Fitting a nanobody to a four helix bundle

A helical surface poses a chemical problem: its backbone is largely occupied with its own hydrogen bonds, so a binder must work with a patchwork of nonpolar, polar and charged side chains. The target here is a four helix bundle protein from Candidatus Woesebacteria, and the binder is a 126-residue nanobody with three binding loops, CDR1 to CDR3.

Target sequence: MSSSFGGIPRSLERGGCHKITKKFPKDELYGVISQLRRASSSVPANIVEGFYRHSTKELINFLFNARGSTGEVIYFLLLSKDLGYIDQERYIKMREKCELLAMSINALINSLNKK

Starting nanobody: QVQLVESGGGPVEAGGSLRLSCAASGRTSDIFLMAWFRQAPGKEREFLSVLAWEGGSTSIADSVKGRFTMSRDPAKITVYLQMNGLKPEDTAVYYCAAVSVSNLGSFLSGDDGFDWGQGTQVTVSS

This is the structural model for those sequences.
């Protein structure tokens, strides 16, 4: 079993969609802002946590969680676009990043399942 | 910090082939994905392909599917873009990019988050 991701467990940058939500209306602080930031931060957090685990089964489970959180990011980006908080161009660019990440997570899961 | 160096670009006649290379160095143990993009003059940067570093699985954009393929050599920490059936419309600067696990937060925040190469010019004459 090989894993090339074991080198940086707790040094991930403060992340998620913190920067793009700074311009959202403040009445969304506990709504869309909170949900988008939570989902986007959960993606790298689950990946790092999985690499701290001893078993391939546990790593795969954390990767499933990261994939789910990536889907949540896509959803809240779409909602933010529909509510007018981000424009179509920004939504498309960020959705494409999330899709690239989801494809990579899927490929990693598939590689770990091959024995 | 991952340093990326593309090579293999140049002039080519329509219908020809080129193989681009992108060698990664520096802190390469942290790479999560690598990707190829291109940018034609006056156009936005276009995604072409992505490779998940662990395992080497790839996905190719529909616009070049069947003509372009991406691969890797894990021993050399290098990815390739094999381009066949080249057309004048493929003329562009081709960029290699990488996302490290440590940069996933920036990647998802709307900041770029890619480590980018300098690019290599591909020019397809008719």
């Amino acid at each position: 079993m090989s894993s090339s991701f074991g080198g940086i467990p707790r040094s991930l940058e403060r992340g998620g969609c913190h920067k793009i939500t700074k311009k959202f209306p403040k009445d969304e602080l506990y709504g869309v802002i909170s949900q988008l930031r939570r989902a986007s931060s959960s993606v790298p957090a689950n990946i790092v946590e999985g690499f701290y685990r001893h078993s391939t089964k546990e790593l795969i489970n954390f990767l499933f969680n990261a994939r789910g959180s990536t889907g949540e990011v896509i959803y809240f980006l779409l909602l933010s676009k529909d509510l007018g908080y981000i424009d179509q161009e920004r939504y498309i660019k960020m959705r494409e990043k999330c899709e690239l990440l989801a494809m990579s997570i899927n490929a990693l899961i598939n590689s770990l399942n091959k024995k | 910090q991952v340093q990326l160096v593309e090579s293999g670009g140049g002039p080519v006649e329509a219908g020809g082939s080129l193989r681009l290379s992108c060698a990664a160095s520096g802190r390469t143990s942290d790479i999560f994905l690598m990707a190829w993009f291109r940018q034609a003059p006056g156009k936005e940067r276009e995604f072409l392909s992505v490779l998940a570093w662990e395992g080497g699985s790839t996905s190719i954009a529909d616009s070049v599917k069947g003509r372009f393929t991406m691969s890797r050599d894990p021993a050399k920490i290098t990815v390739y873009l094999q381009m066949n059936g080249l057309k004048p419309e493929d003329t562009a600067v081709y960029y290699c990019a990488a996302v490290s696990v440590s940069n996933l937060g920036s990647f998802l925040s709307g900041d770029d988050g890619f480590d980018w190469g300098q690019g290599t010019q591909v020019t397809v004459s008719s």

All structures and binding changes described here are computed predictions, not measurements. Residues are numbered sequentially along each chain, not by an antibody scheme. Each variant is made from the incumbent, the best design so far. The first incumbent is the starting nanobody, which has no reliable placement on the target.

1. Does binding rise with leucine in place of Phe32 in CDR1 and proline in place of Ser109 in CDR3? Prediction: No, it falls. The mutations remove an aromatic ring and constrain the backbone, but neither design docks convincingly, so contacts cannot explain the decline.

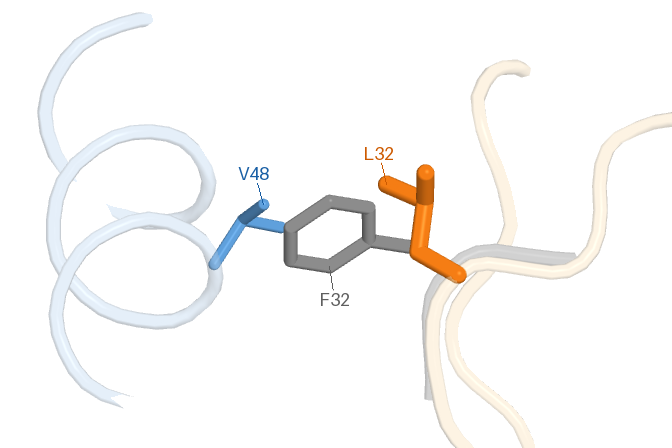
Leucine in place of Phe32 near target Val48, with the old binder laid onto the new pose (old side chain gray, new orange, target residues blue). The close-ups each come from a single predicted structure, whose polar contacts are dashed; a bond that most other predictions lack is treated as absent in the text.

2. Would arginine in place of Leu104 and tyrosine in place of Ser106, both in CDR3, improve on the incumbent? Prediction: No, a setback. The loop gains charge and bulk, but its position remains uncertain and the cause unknown. The starting design stays.

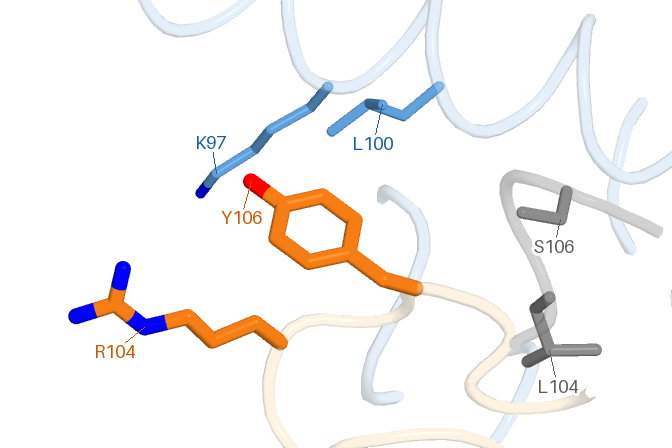
Arginine in place of Leu104 and tyrosine in place of Ser106 near target Lys97 and Leu100, with the old binder laid onto the new pose.

3. How would glycine in place of both Ser57 in CDR2 and Asp111 in CDR3 change the interaction? Prediction: It would strengthen it. A credible pose appears, in which the backbone of binder Gly111 hydrogen-bonds to target Lys97, while Gly57 grazes target Ala107 and Ser111. Shedding a carboxylate that is costly to bury may help CDR3 approach, although the mutations' effects cannot be separated. Both are carried forward.

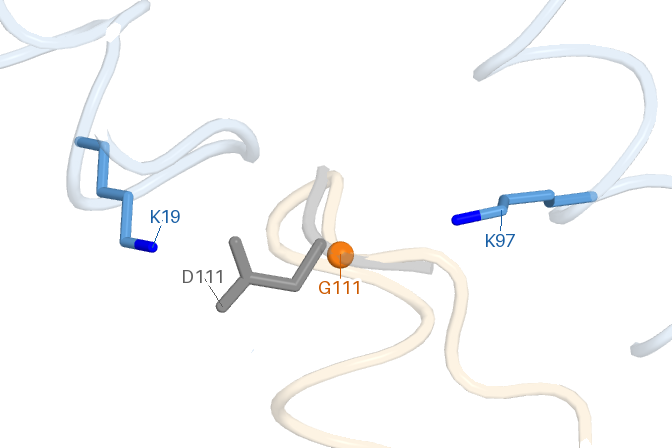
Glycine in place of Asp111, with target Lys19 and Lys97.

4. Does binding rise with phenylalanine in place of Leu33 in CDR1 and arginine in place of Ser109 in CDR3? Prediction: Yes, it rises greatly. Where Leu33 meets only target Ser104, the phenyl ring also reaches target Leu100 and Leu101. Binder position 109 trades a backbone hydrogen bond with target Gly16 for packing against target Arg37 and Ser40, despite bringing two positive charges together. The pose shifts, setting binder Phe32 against target Leu108 and binder Val50 against target Ser104. Better burial of the target's leucines plausibly contributes, but neither mutation can take sole credit. This variant becomes the incumbent.

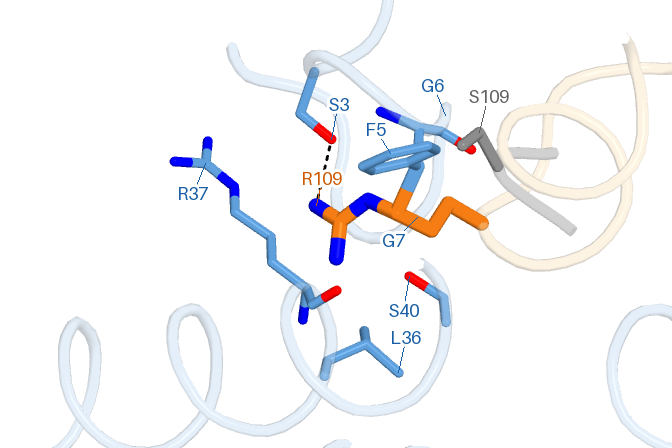
Arginine in place of Ser109, with target residues including Phe5, Arg37 and Ser40.

5. Would asparagine in place of Arg109 and tyrosine in place of Asp112, both in CDR3, make a better binder? Prediction: No, a worse one. Asn109 leaves target Arg37 and Ser40 and only skims target Gly16, Cys17 and Lys19. In a shifted pose, binder positions 111 and 112 lose their backbone hydrogen bonds to target Lys97. These losses seem to outweigh any relief of charge repulsion and a new contact between binder Leu104 and target Ile47.

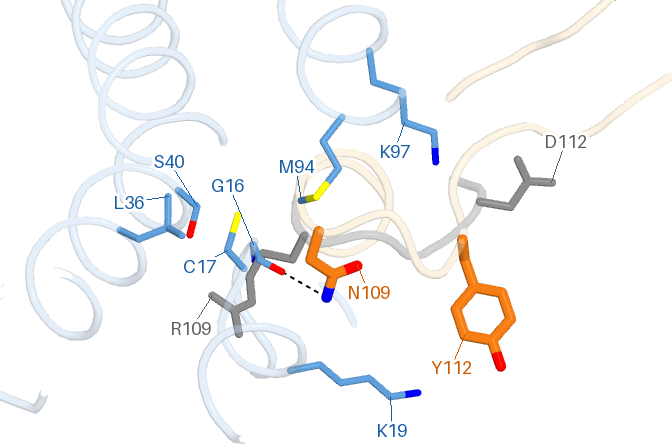
Asparagine in place of Arg109 and tyrosine in place of Asp112, with target residues including Gly16, Ser40 and Lys97.

6. How would phenylalanine in place of Leu104 and isoleucine in place of Asp112, both in CDR3, affect binding? Prediction: They would weaken it greatly. In the incumbent, Leu104 rests on target Pro44 and Leu101, and the Asp112 backbone bonds to target Lys97. The variant has no dependable pose. The ring may fit poorly, or the branched isoleucine may distort the loop.

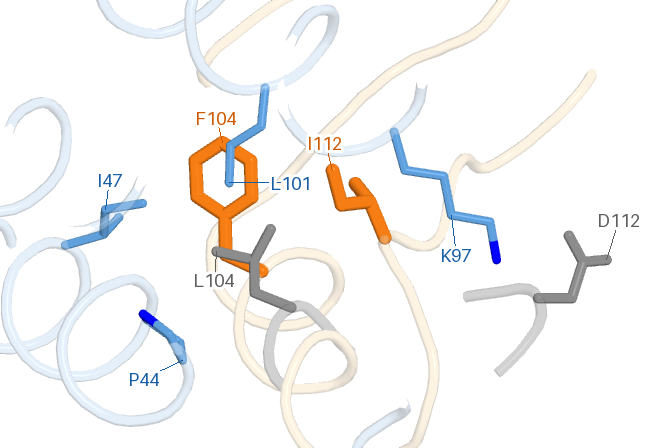
Phenylalanine in place of Leu104 and isoleucine in place of Asp112, with target Pro44, Ile47, Lys97 and Leu101.

7. Does binding rise with isoleucine in place of Thr58 in CDR2 and lysine in place of Gly111 in CDR3? Prediction: No, it stays about flat. Binder position 58 still brushes target Ala107, and Lys111 keeps the backbone hydrogen bond to target Lys97. A bond made through the backbone can apparently survive a much longer side chain here. Neither mutation is kept.

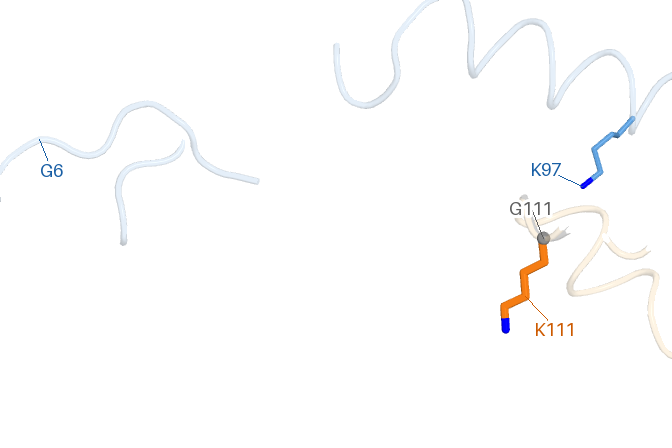
Lysine in place of Gly111, with target Gly6 and Lys97.

8. Would phenylalanine in place of Leu108 and arginine in place of Gly110, both in CDR3, improve on the incumbent? Prediction: No, a large setback. Binder Phe108 retains leucine's contacts with target Ser40, Val43 and Leu101, adding target Pro44 and a backbone bond to target Cys17. Binder position 110 drifts from the fringe of target Arg90, Met94 and Lys97 to that of target residues 13 to 16. As the pose shifts, binder Phe37 and Arg45 reach target Leu12, with Arg45 also meeting target Pro9. However, binder Phe33 and Leu104 lose target Leu101, and binder Glu54 loses target Phe51. The new contacts appear to be poor compensation for packing on the helices.

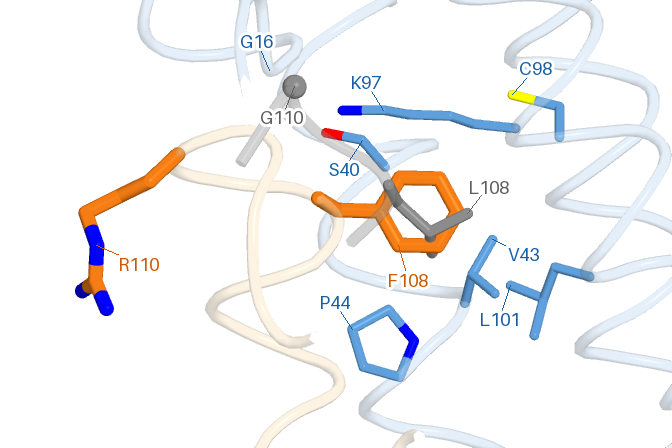
Phenylalanine in place of binder Leu108 and arginine in place of Gly110, with target residues including Ser40, Val43, Pro44 and Leu101.

9. How would aspartate in place of Gly55 in CDR2 and histidine in place of Gly110 in CDR3 change the interaction? Prediction: They would weaken it sharply. In the incumbent, Gly55 lightly touches target Leu108 and Ser111, and Gly110 just reaches target Arg90, Met94 and Lys97. The variant cannot be placed reliably. Either glycine may matter for the room it leaves or the turn it permits.

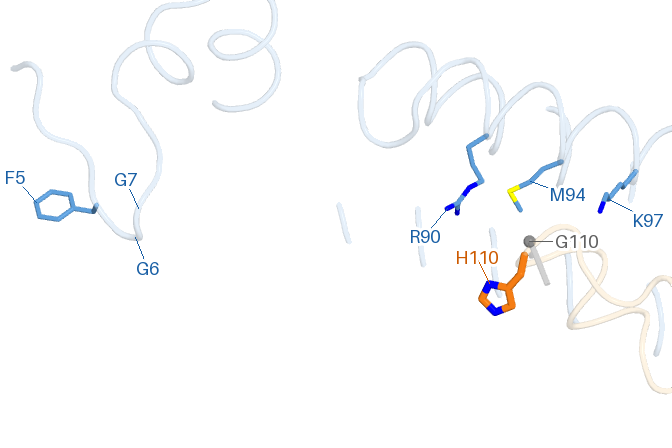
Histidine in place of Gly110, with target residues including Arg90, Met94 and Lys97.

10. Does binding rise with leucine in place of Glu54 and serine in place of Gly55, both in CDR2? Prediction: No, it falls steeply. The incumbent's Glu54 lies against target Phe51 and Leu108, with Gly55 at the interface edge. Leucine might seem suited to those nonpolar partners, yet no convincing pose remains. Losing Gly55 again accompanies a large decline, which casts suspicion on that change without isolating it.

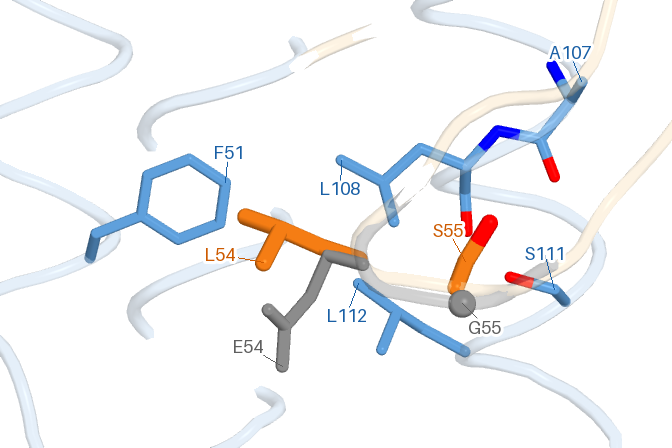
Leucine in place of Glu54 and serine in place of Gly55, laid onto the earlier pose near target Phe51, Leu108 and Ser111.

11. Would glycine in place of Ala52 in CDR2 and tyrosine in place of Phe107 in CDR3 make a better binder? Prediction: No, a far worse one. In the incumbent, Ala52 sits against target Ala107 and Leu108, while Phe107 lies along target Lys97 and bonds to it through the backbone. The variant's placement is uncertain. Removing the methyl group may loosen CDR2, or the added hydroxyl may be hard to accommodate.

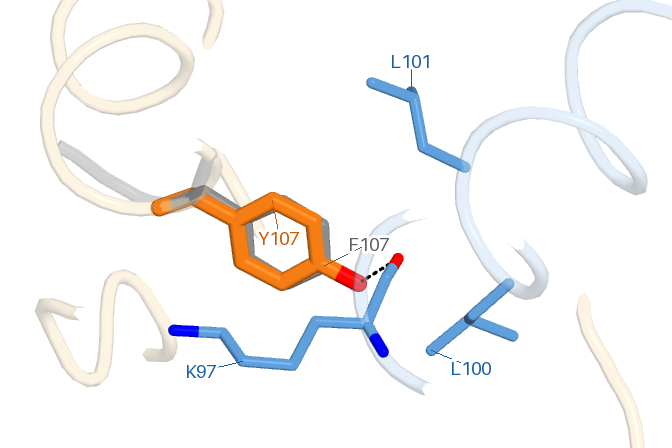
Tyrosine in place of Phe107, with target Lys97, Leu100 and Leu101.

12. How would tryptophan in place of Phe32 in CDR1 and glutamine in place of Arg109 in CDR3 affect binding? Prediction: They would weaken it greatly. Phe32 nestles among target Ile47, Phe51, Leu101, Ile105 and Leu108. Tryptophan keeps most of these and hydrogen-bonds to target Ser104, but loses Leu101. Gln109 retains target Ser40 without Arg37, and binder Asp112 loses its backbone bond to target Lys97. The new hydrogen bond apparently cannot offset a poorer overall fit.

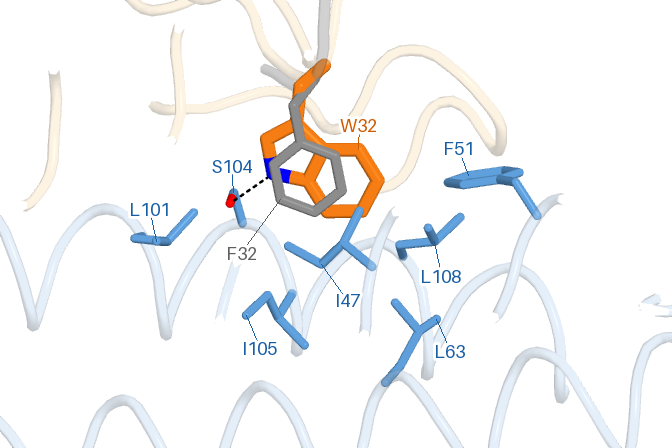
Tryptophan in place of Phe32, with target residues including Ile47, Phe51, Leu101 and Ser104.

13. Does binding rise with valine in place of Gly105 and proline in place of Asp112, both in CDR3? Prediction: No, it drops sharply. The incumbent's Gly105 grazes target Ser40 and Pro44, and its Asp112 backbone bonds to target Lys97. No trustworthy pose survives. Both replacements restrict the backbone, so the loop may be unable to adopt its earlier shape.

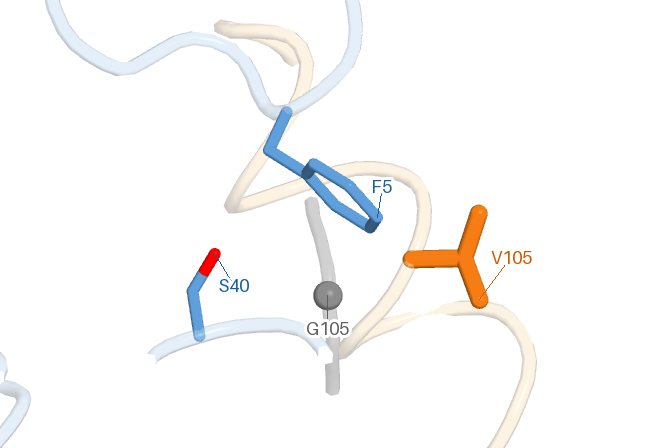
Valine in place of Gly105, laid onto the earlier pose near target Phe5 and Ser40.

14. Would isoleucine in place of Phe33 in CDR1 and serine in place of Arg109 in CDR3 improve on the incumbent? Prediction: No, a major setback. The variant gives up the ring covering target Leu100, Leu101 and Ser104 and the long side chain reaching target Arg37 and Ser40, and it no longer docks clearly. This nearly reverses variant 4, supporting the value of that pair without showing which member matters more.

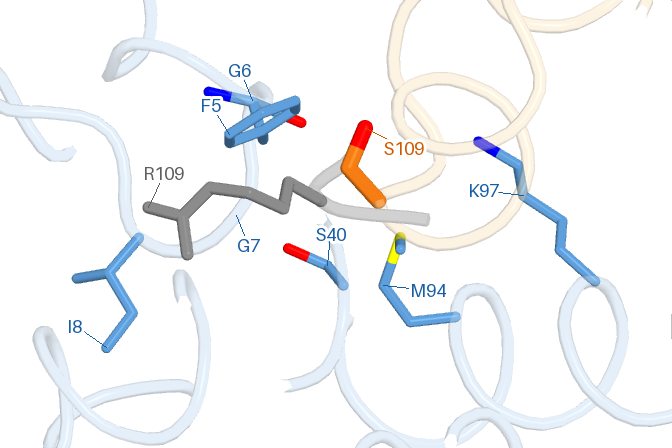
Serine in place of Arg109, laid onto the earlier pose near target residues including Phe5, Ser40 and Lys97.

15. How would isoleucine in place of Glu54 and serine in place of Thr58, both in CDR2, change the interaction? Prediction: They would likely change it little. Ile54 keeps target Phe51 but loses target Leu108, and Ser58 brushes target Ala107 as threonine does. Glutamate's charge thus seems dispensable, which points further toward Gly55 as the sensitive position in variant 10. The incumbent stays.

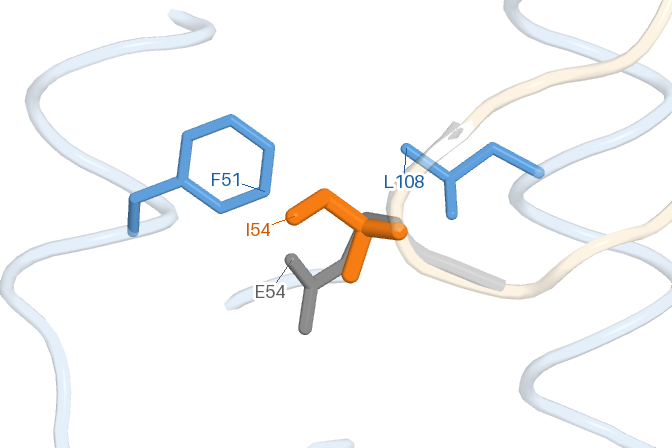
Isoleucine in place of Glu54, with target Phe51 and Leu108.

16. Does binding rise with arginine in place of Leu104 and leucine in place of Phe114, both in CDR3? Prediction: No, it falls a long way. In the incumbent, Leu104 covers target Pro44 and Leu101, and Phe114 leans on target Leu100. The variant has no reliable placement. A charge on that nonpolar surface is probably costly, and the smaller Leu114 may also cover less of it.

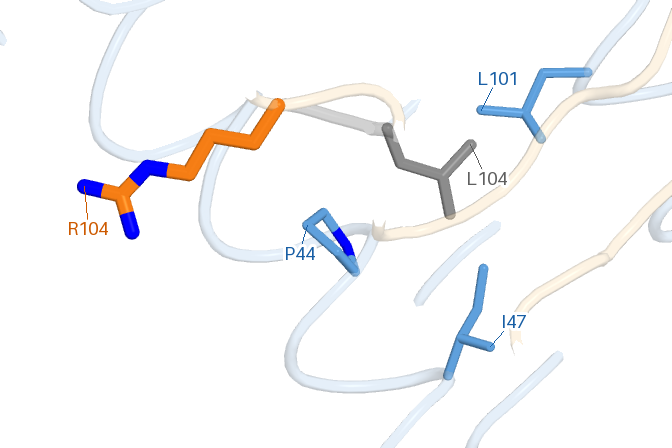
Arginine in place of Leu104, laid onto the earlier pose near target Pro44, Ile47 and Leu101.

The best design overall is variant 4, with a confidently modelled interface and far better predicted binding than the start. It carries phenylalanine in place of Leu33, glycine in place of Ser57, arginine in place of Ser109 and glycine in place of Asp111.

Final sequence: QVQLVESGGGPVEAGGSLRLSCAASGRTSDIFFMAWFRQAPGKEREFLSVLAWEGGGTSIADSVKGRFTMSRDPAKITVYLQMNGLKPEDTAVYYCAAVSVSNLGSFLRGGDGFDWGQGTQVTVSS

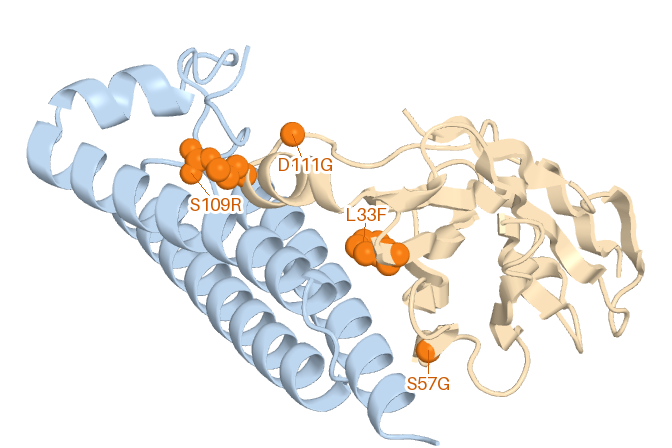
The final complex, with the target pale blue, the binder pale orange and side chains that differ from the start as orange spheres.

The predictions favor close nonpolar coverage of the helical face around target Leu100, Leu101 and Leu108. On the binder, that means phenylalanine at 32, 33 and 114 and leucine at 104 and 108, supported by Val50, Ala52 and framework Phe47. They also favor a CDR3 shape that lets the backbone at 107, 111 and 112 hydrogen-bond to target Lys97, with phenylalanine at 107. Binder Arg109 belongs to the favored combination despite its proximity to target Arg37.

Binder positions 54, 58 and 111 appear to tolerate some change. The predictions argue against enlarging binder Phe32, Leu104 or Leu108, putting a charge at 104, replacing Asp112 with a bulky or rigid residue, or adding side chains to glycines 55, 105 and 110. Because every variant pairs two mutations, each of these position-specific preferences remains an inference.